# A nanobody against a pentapeptide repeat protein

The target is a pentapeptide repeat-containing protein from Bacteroidota, possibly a single domain of it.

Target sequence: MFSFKFDNCIMDYCTFYGTKLDKTHFIKCSLKEVDFSEANLSSSFFTESDLTGALFSNTNLQKTNFRTATNFAIDPEFNKMKEAKFNSFQLEGLLYKYGLDVE

Starting nanobody, numbered sequentially along its chain: QVQLVETGGGLVQAGGSLRLSCAASGRTISNYAMAWFRQAPGTEREFVALIFWNGGTGYADSVKGRFVISRDNDKNMAYLQMNSLKSEDTAIYYCGALPLDRRHIIISAKNYDYWGQGTQVTVSS

Predicted structure:
Amino acid sequence: MFSFKFDNCIMDYCTFYGTKLDKTHFIKCSLKEVDFSEANLSSSFFTESDLTGALFSNTNLQKTNFRTATNFAIDPEFNKMKEAKFNSFQLEGLLYKYGLDVE
Amino acid sequence: QVQLVETGGGLVQAGGSLRLSCAASGRTISNYAMAWFRQAPGTEREFVALIFWNGGTGYADSVKGRFVISRDNDKNMAYLQMNSLKSEDTAIYYCGALPLDRRHIIISAKNYDYWGQGTQVTVSS
């Protein structure tokens, strides 16, 4: 069971822990605090979706499209991220683990 | 407690259409995500579609573009319009209700608290 399309869904605090979500589209979804740990999200899309507090740990994010996603925080060292797609202005979401003190 | 009753199943030729209905009682469904799952012989109950109280929808890839889920909160009803039916759609269809006030895997049948008895859909070639 994999590949879904979710449009305009409010899924805050749900979990997709350990699920097969290859080629899944999240369109205009609220995904706050969703647990995607251990999930396969390869080639998936987070189109115009809010990922505030969403958890990605040991998640397959190969080719996953984040270009229009917002508020994500993803540690590249704990996730498979080869060819994952980002907007160049939102890459700060990959740096939060370092606790940078910016003045 | 929410009680759910599915209706509208039957025998239909491939390419045909059916509309399933899910009547809820005991509580209003206005605060629930309503979902359809199906089970063919020898398989686990699989996710088909869901609809949120705000009208947002989710579909399994195998049915998107062919099935349309809807709800009527005033009548306490959820519906599944099934078009372009295929033999692989043959299954018992179950309506489920899920309060999204806690952490759930919304595509897993094990996370749904309330189910109907199911309605059989048989698609002949």
């Amino acid at each position: 069971m994999f590949s879904f399309k979710f449009d305009n869904c409010i899924m805050d605090y749900c979990t997709f822990y350990g699920t097969k979500l290859d080629k899944t589209h999240f369109i205009k979804c609220s995904l706050k605090e969703v647990d995607f740990s251990e999930a396969n999200l390869s080639s998936s899309f987070f189109t115009e979706s809010d990922l505030t507090g969403a958890l990605f740990s040991n998640t397959n994010l190969q080719k996953t499209n984040f270009r229009t996603a917002t508020n994500f925080a993803i540690d590249p060292e704990f996730n498979k991220m080869k060819e994952a797609k980002f907007n160049s202005f939102q890459l700060e979401g990959l740096l939060y683990k370092y606790g940078l003190d910016v003045e | 407690q929410v009680q759910l009753v599915e209706t509208g199943g039957g025998l239909v030729q491939a390419g045909g259409s059916l509309r399933l209905s899910c009547a809820a009682s005991g509580r209003t469904i206005s605060n629930y995500a309503m979902a359809w799952f199906r089970q063919a012989p020898g398989t686990e109950r699989e996710f088909v579609a869901l609809i949120f109280w705000n009208g947002g929808t989710g579909y399994a890839d195998s049915v998107k573009g062919r099935f349309v889920i809807s709800r009527d909160n005033d009548k306490n009803m959820a519906y599944l319009q099934m078009n372009s039916l295929k033999s692989e759609d043959t299954a018992i269809y179950y309506c489920g209700a899920l309060p999204l006030d806690r952490r759930h895997i919304i595509i897993s049948a094990k996370n749904y608290d309330y189910w109907g008895q199911g309605t059989q859909v048989t698609v002949s070639s």

All structures and outcomes here come from comparing predicted interfaces, and none is measured.

## CDR2 and CDR3 side chains

Problem: How does L50A+R103G compare with the starting nanobody?

Solution: The calculation strongly disfavors it, and the start remains the current lead. L50 in CDR2 only grazes target F6, but R103 in CDR3 lies against target Y13 and hydrogen-bonds to the backbone of target C14 and E33. The variant has no reliable pose. Losing arginine's reach and hydrogen-bond donors is a plausible cause, though L50A may contribute.

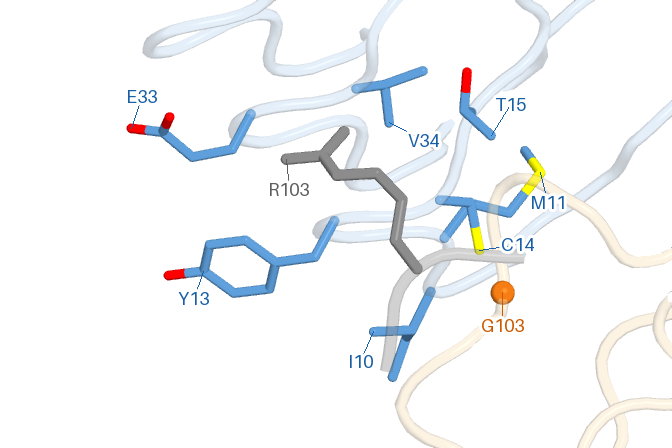
R103G is overlaid on the starting pose near target Y13, C14 and E33, with the old side chain gray, the new one orange and target residues blue. Throughout, dashed lines are the polar contacts of just the one model drawn; some don't hold up in repeat predictions, and the text doesn't count them.

Problem: What does H104V+N111Q do in CDR3?

Solution: It is strongly favored and becomes the current lead. V104 keeps histidine's backbone-to-backbone hydrogen bond with target T15, while position 111 has no stable target contact before or after. Binder I106 gains a contact with target C14. Valine suits an extended backbone and may steady the loop, but the two replacements cannot be credited separately.

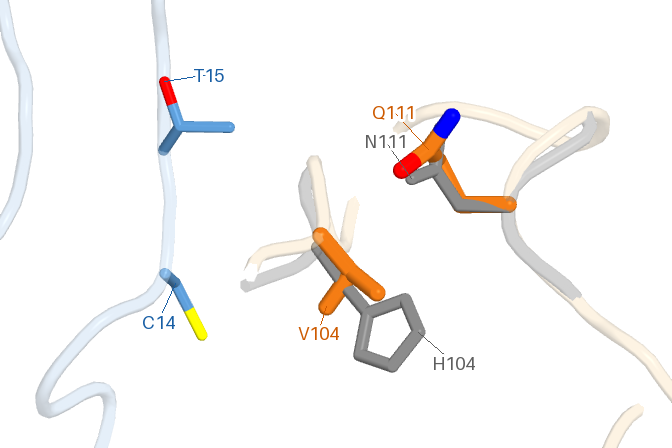
H104V and N111Q are shown with target C14 and T15.

Problem: What follows from W53S in CDR2 together with I106V in CDR3?

Solution: The pair is favored by the calculation and carries forward into the current lead. W53 only brushes target I10, and serine makes no lasting contact. I106 meets target F6, M11, C14 and F16, whereas valine keeps just F16. Binder I105 gains target T19, and binder F52 loses target I10. These mostly lost contacts do not explain the improvement.

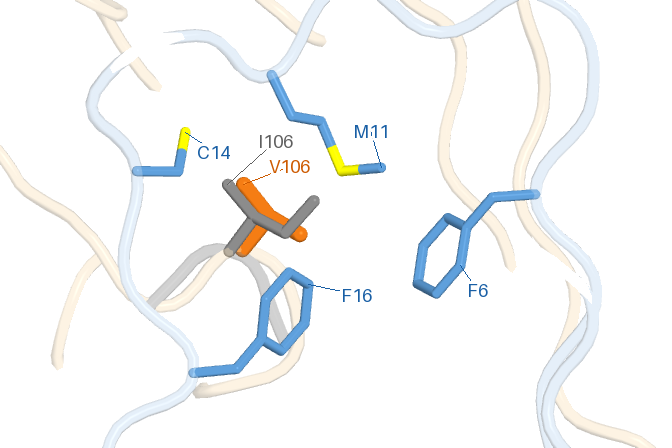
I106V is shown with target F6, M11, C14 and F16.

Problem: How does the current lead respond to G58Y+V104R?

Solution: The design is heavily disfavored, and the model cannot place it with confidence. G58 in CDR2 skims target K5, F6 and C9, between binder residues that hydrogen-bond to the target's strand. Tyrosine may be too bulky there, although arginine could also disturb the backbone pairing of binder position 104 with target T15.

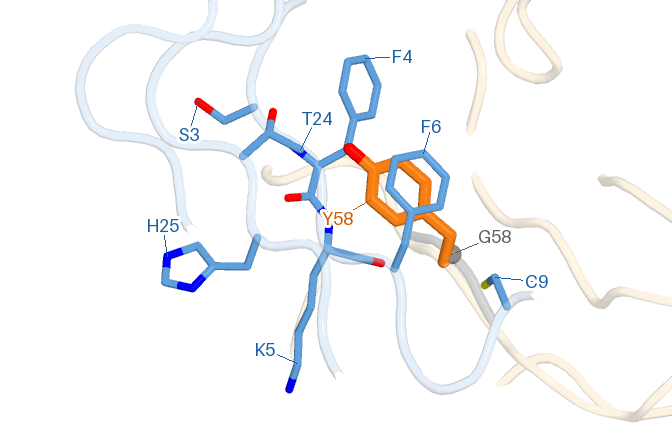
G58Y is overlaid on the lead's pose near target K5, F6 and C9.

## The contact with target Y13

Problem: What is the effect of T57K+R103K+V106I?

Solution: The calculation disfavors it, so the lead stands. K57 in CDR2 preserves threonine's backbone bond with target D7. K103 still reaches target Y13 and E33 but loses the bond to target C14, perhaps because lysine cannot span as many acceptors as arginine. I106 regains target F6 and C14, while binder I107 loses target F6. Binder V104 adds a backbone bond with target Y13, yet the gains bring no net benefit.

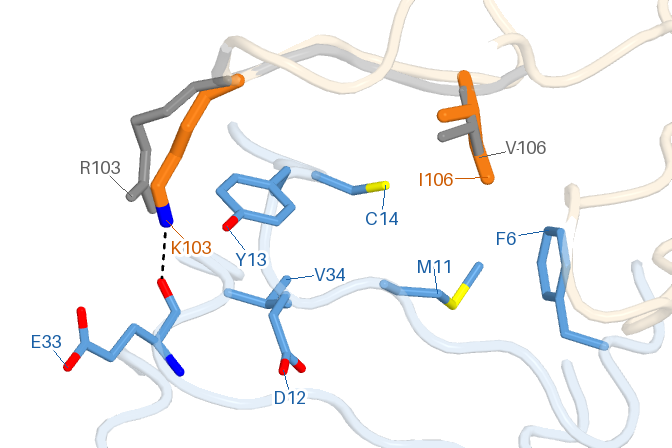
R103K and V106I are shown with target F6, Y13, C14 and E33.

Problem: Where does T28N+R103T leave the design?

Solution: This pair is disfavored and set aside. Position 28 in CDR1 has no persistent target contact with either side chain, which points toward position 103. Threonine bonds to the backbone of target Y13 and rests against target T15, but gives up arginine's bonds to target C14 and E33. It is probably too short to reach across this site.

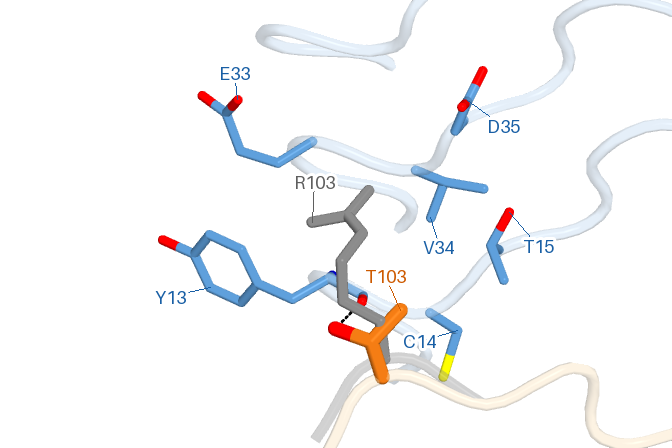
R103T is shown with target Y13, C14, T15 and E33.

## The hydrophobic surface and the strand edge

Problem: What happens with G56D in CDR2 and I107Y in CDR3?

Solution: The calculation comes out strongly against them and finds no dependable pose. In the lead, G56 lightly touches target D7, N8 and C9, and I107 nestles against target F4, F6 and F16. Aspartate could repel target D7, while tyrosine brings bulk and a hydroxyl to a nonpolar cluster. Either could be responsible.

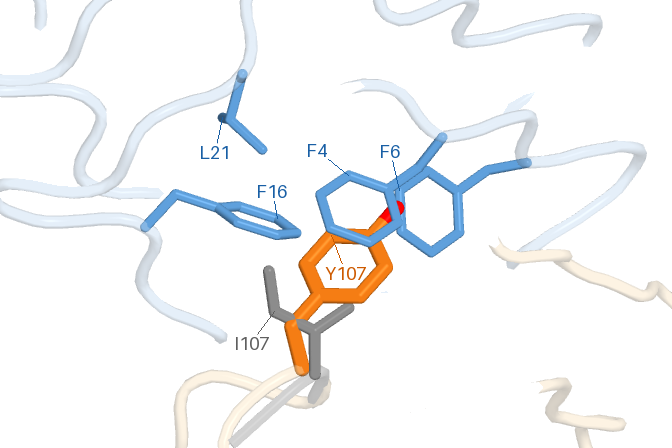
I107Y is overlaid on the lead's pose near target F4, F6, F16 and L21.

Problem: How does T28S+F52A+V104T fare?

Solution: It is disfavored by a wide margin. The F52 ring in CDR2 covers target C9 and M11, whereas alanine merely grazes target I10. Position 28 stays off the interface, and T104 retains the backbone bond with target T15. Binder L50 gains target F6, but binder R103 loses its bonds to target C14 and E33. Uncovering the nonpolar patch is a likely cost, though this design does not isolate it.

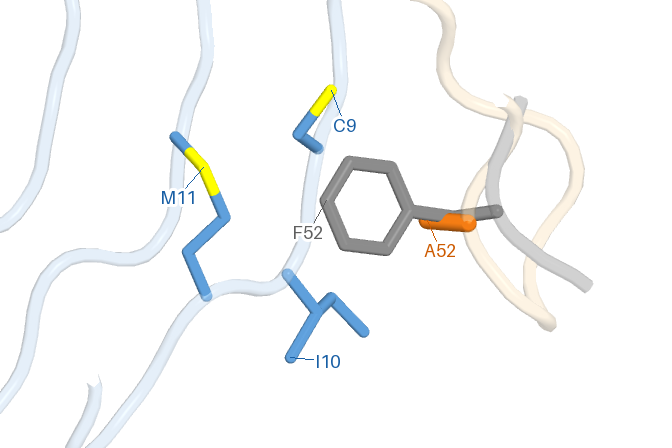
F52A is shown with target C9, I10 and M11.

Problem: What does the calculation make of G58V+V104S?

Solution: It strongly disfavors the pair. V58 makes fuller contact with target F6 than glycine does, and S104 keeps the backbone bond with target T15. The contacts alone do not account for the decline. Valine may crowd the strand edge, or serine may loosen CDR3.

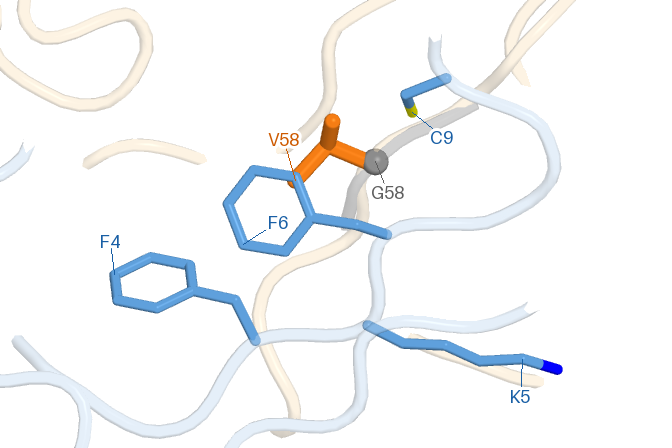
G58V is shown with target F4, K5, F6 and C9.

Problem: What comes of F52I+T57Q, both in CDR2?

Solution: The design is sharply disfavored, with no trustworthy pose. Isoleucine remains hydrophobic but lacks the flat ring that lies over target C9 and M11, so shape may matter. Glutamine could in principle keep the backbone bond of binder position 57 with target D7, but its effect cannot be separated here.

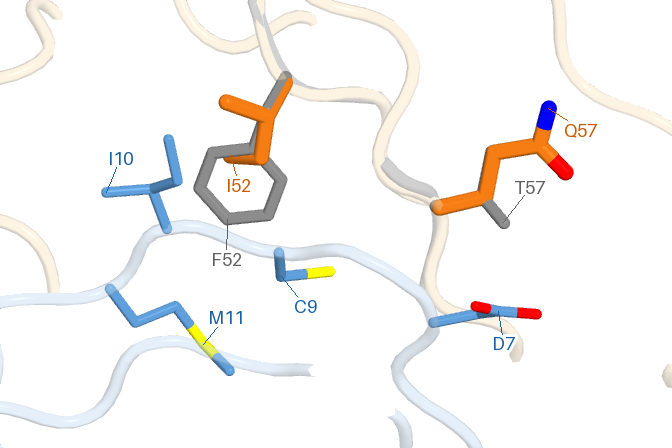
F52I and T57Q are overlaid on the lead's pose near target D7, C9, I10 and M11.

Problem: And what of F52Y+N54F in the same loop?

Solution: The calculation strongly disfavors these too, leaving the pose uncertain. N54 hydrogen-bonds to the backbone of target N8 and contacts target I10, and a phenylalanine side chain cannot supply that bond. Y52 keeps a ring but adds a hydroxyl where the lead meets nonpolar target C9 and M11. Both changes may hurt.

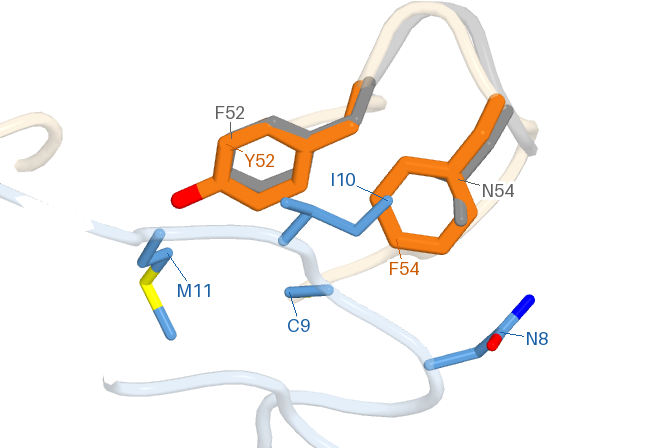
F52Y and N54F are overlaid on the lead's pose near target N8, C9, I10 and M11.

Problem: How does G58N+Y59T+V106I compare with the current lead?

Solution: It is heavily disfavored, and no clear pose emerges. Asparagine adds bulk where glycine skims target K5, F6 and C9, and threonine replaces the CDR2 tyrosine whose backbone pairs with target K5. Isoleucine at binder position 106 contacts target F16 in earlier, well-defined complexes, so the CDR2 replacements are the likelier cause.

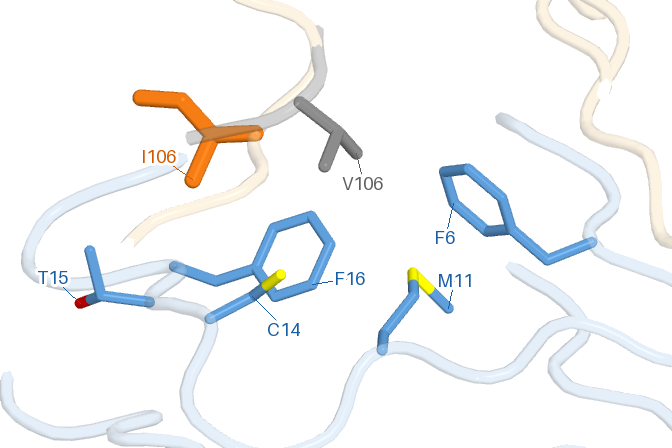
V106I is overlaid on the lead's pose near target F6, M11, C14 and F16.

## The CDR3 segment along target T15

Problem: What results from T57K+V104N?

Solution: The pair is strongly disfavored by the calculation. K57 keeps the backbone bond with target D7, and N104 keeps the one with target T15, so the contacts leave the drop unexplained. Both replacements remove a beta-branched side chain, which may make the paired backbones less inclined to stay extended.

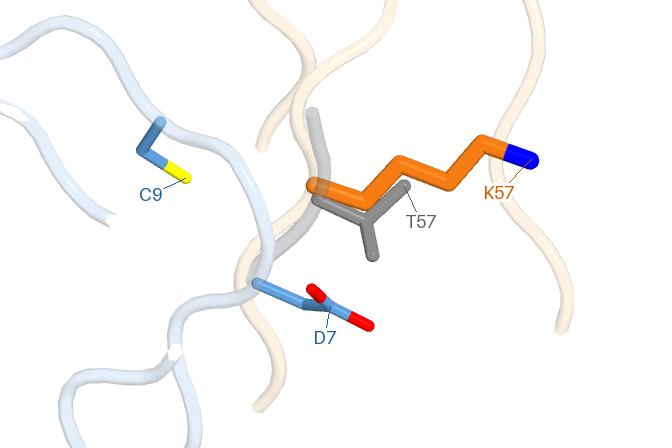
T57K is shown with target D7 and C9.

Problem: What does T57N+V104T+I107R do to the complex?

Solution: The calculation disfavors it strongly, and the nanobody adopts a different pose. Binder position 57 trades its backbone partner, target D7, for target T15, while position 104 moves from target T15 to N8 and I10. R107 bonds to the backbone of target D12 and Y13, abandoning isoleucine's place against target F4, F6 and F16. A charge suits that cluster poorly and may drive the rearrangement.

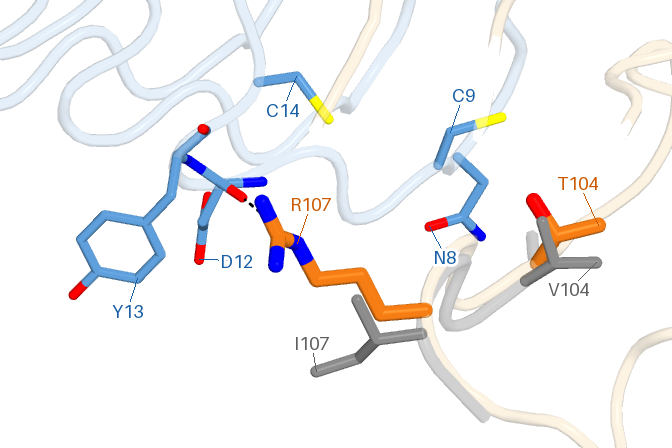
I107R and V104T are shown with the lead overlaid on the variant, near target N8, D12 and Y13.

Problem: How does P99L+I105N+S108D, all in CDR3, perform?

Solution: The calculation favors it, making it the current lead. I105 lies against target T15 and T19. Asparagine keeps the first contact and forms a hydrogen bond with the second, a sensible match for hydroxyl-bearing neighbors. Binder positions 99 and 108 make no stable target contact before or after, but they may shape the loop, so N105 cannot take sole credit.

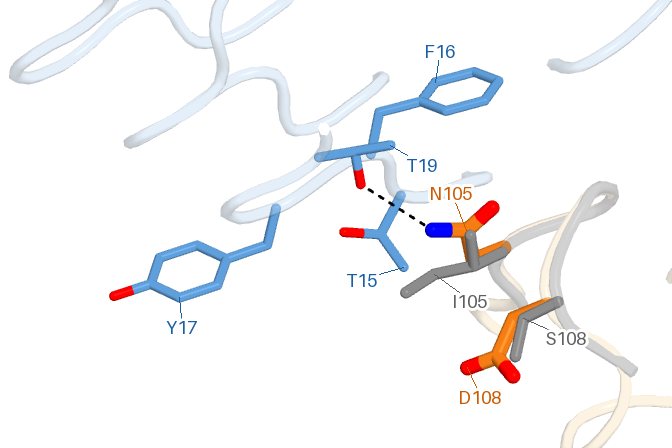
I105N and S108D are shown with target T15, F16, Y17 and T19.

Problem: What is the effect of Y59F+V104P+I107S?

Solution: It is strongly disfavored, the pose shifts, and the lead is retained. Binder position 59 loses its backbone bond with target K5. P104 loses the one with target T15 and only skims target D7 through I10, while S107 leaves the phenylalanine cluster. Binder K64 also loses target K5, and binder R103 loses target E33. Proline lacks a backbone NH and serine offers little nonpolar surface, so either could unseat CDR3.

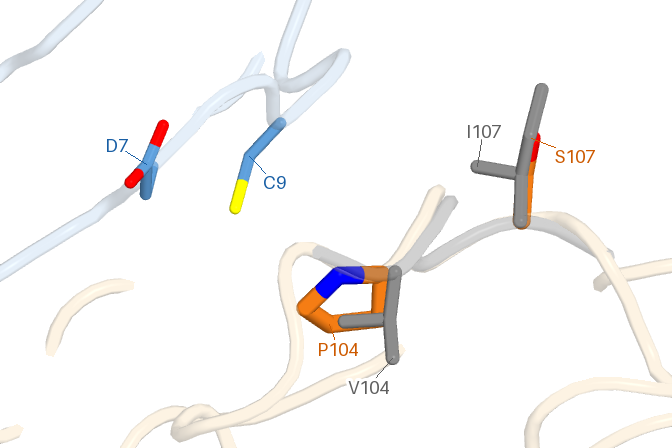
I107S and V104P are shown with the lead overlaid on the variant, near target D7 and C9.

## The whole interface

The best design overall carries W53S+P99L+H104V+I105N+I106V+S108D+N111Q. The calculation strongly favors it over the start and predicts its interface with confidence.

Final sequence: QVQLVETGGGLVQAGGSLRLSCAASGRTISNYAMAWFRQAPGTEREFVALIFSNGGTGYADSVKGRFVISRDNDKNMAYLQMNSLKSEDTAIYYCGALLLDRRVNVIDAKQYDYWGQGTQVTVSS

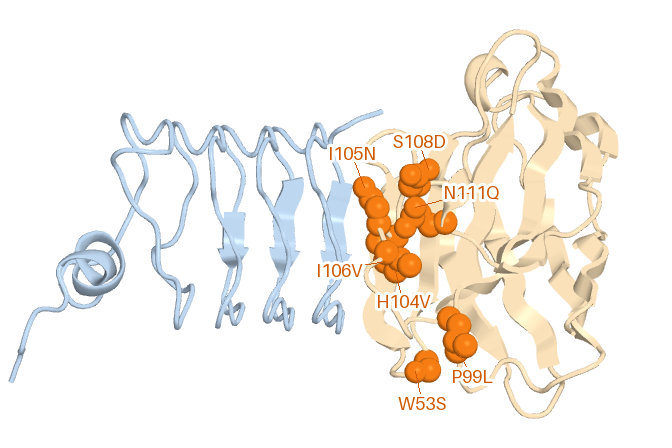
The final complex is shown with the target pale blue, the binder pale orange and side chains that differ from the start as orange spheres.

The predictions favor a binder that pairs backbones with this target in two places. Binder T57, Y59 and D61 run along target D7, K5 and S3, while binder V104 pairs with target T15. Keeping these bonds is not sufficient by itself, and the favored designs all retain T57, G58 and V104.

The nonpolar surface calls for well-fitted hydrophobic side chains. Binder I107 meets target F4, F6 and F16, supported by V106, which in the final design touches both target F6 and F16. Binder F52 covers target C9 and M11, and framework F47 and A60 flank target F4. Around this core, the predictions favor polar side chains with suitable reach: binder R103 for the backbone of target C14 and E33, N54 for the backbone of target N8, and N105 for target T19.

Because every design combines replacements, the cautions are inferences. The predictions argue against adding side chains at binder G56 or G58, replacing F52 or R103, putting polar or charged residues at 107, and exchanging V104 for a polar residue or proline.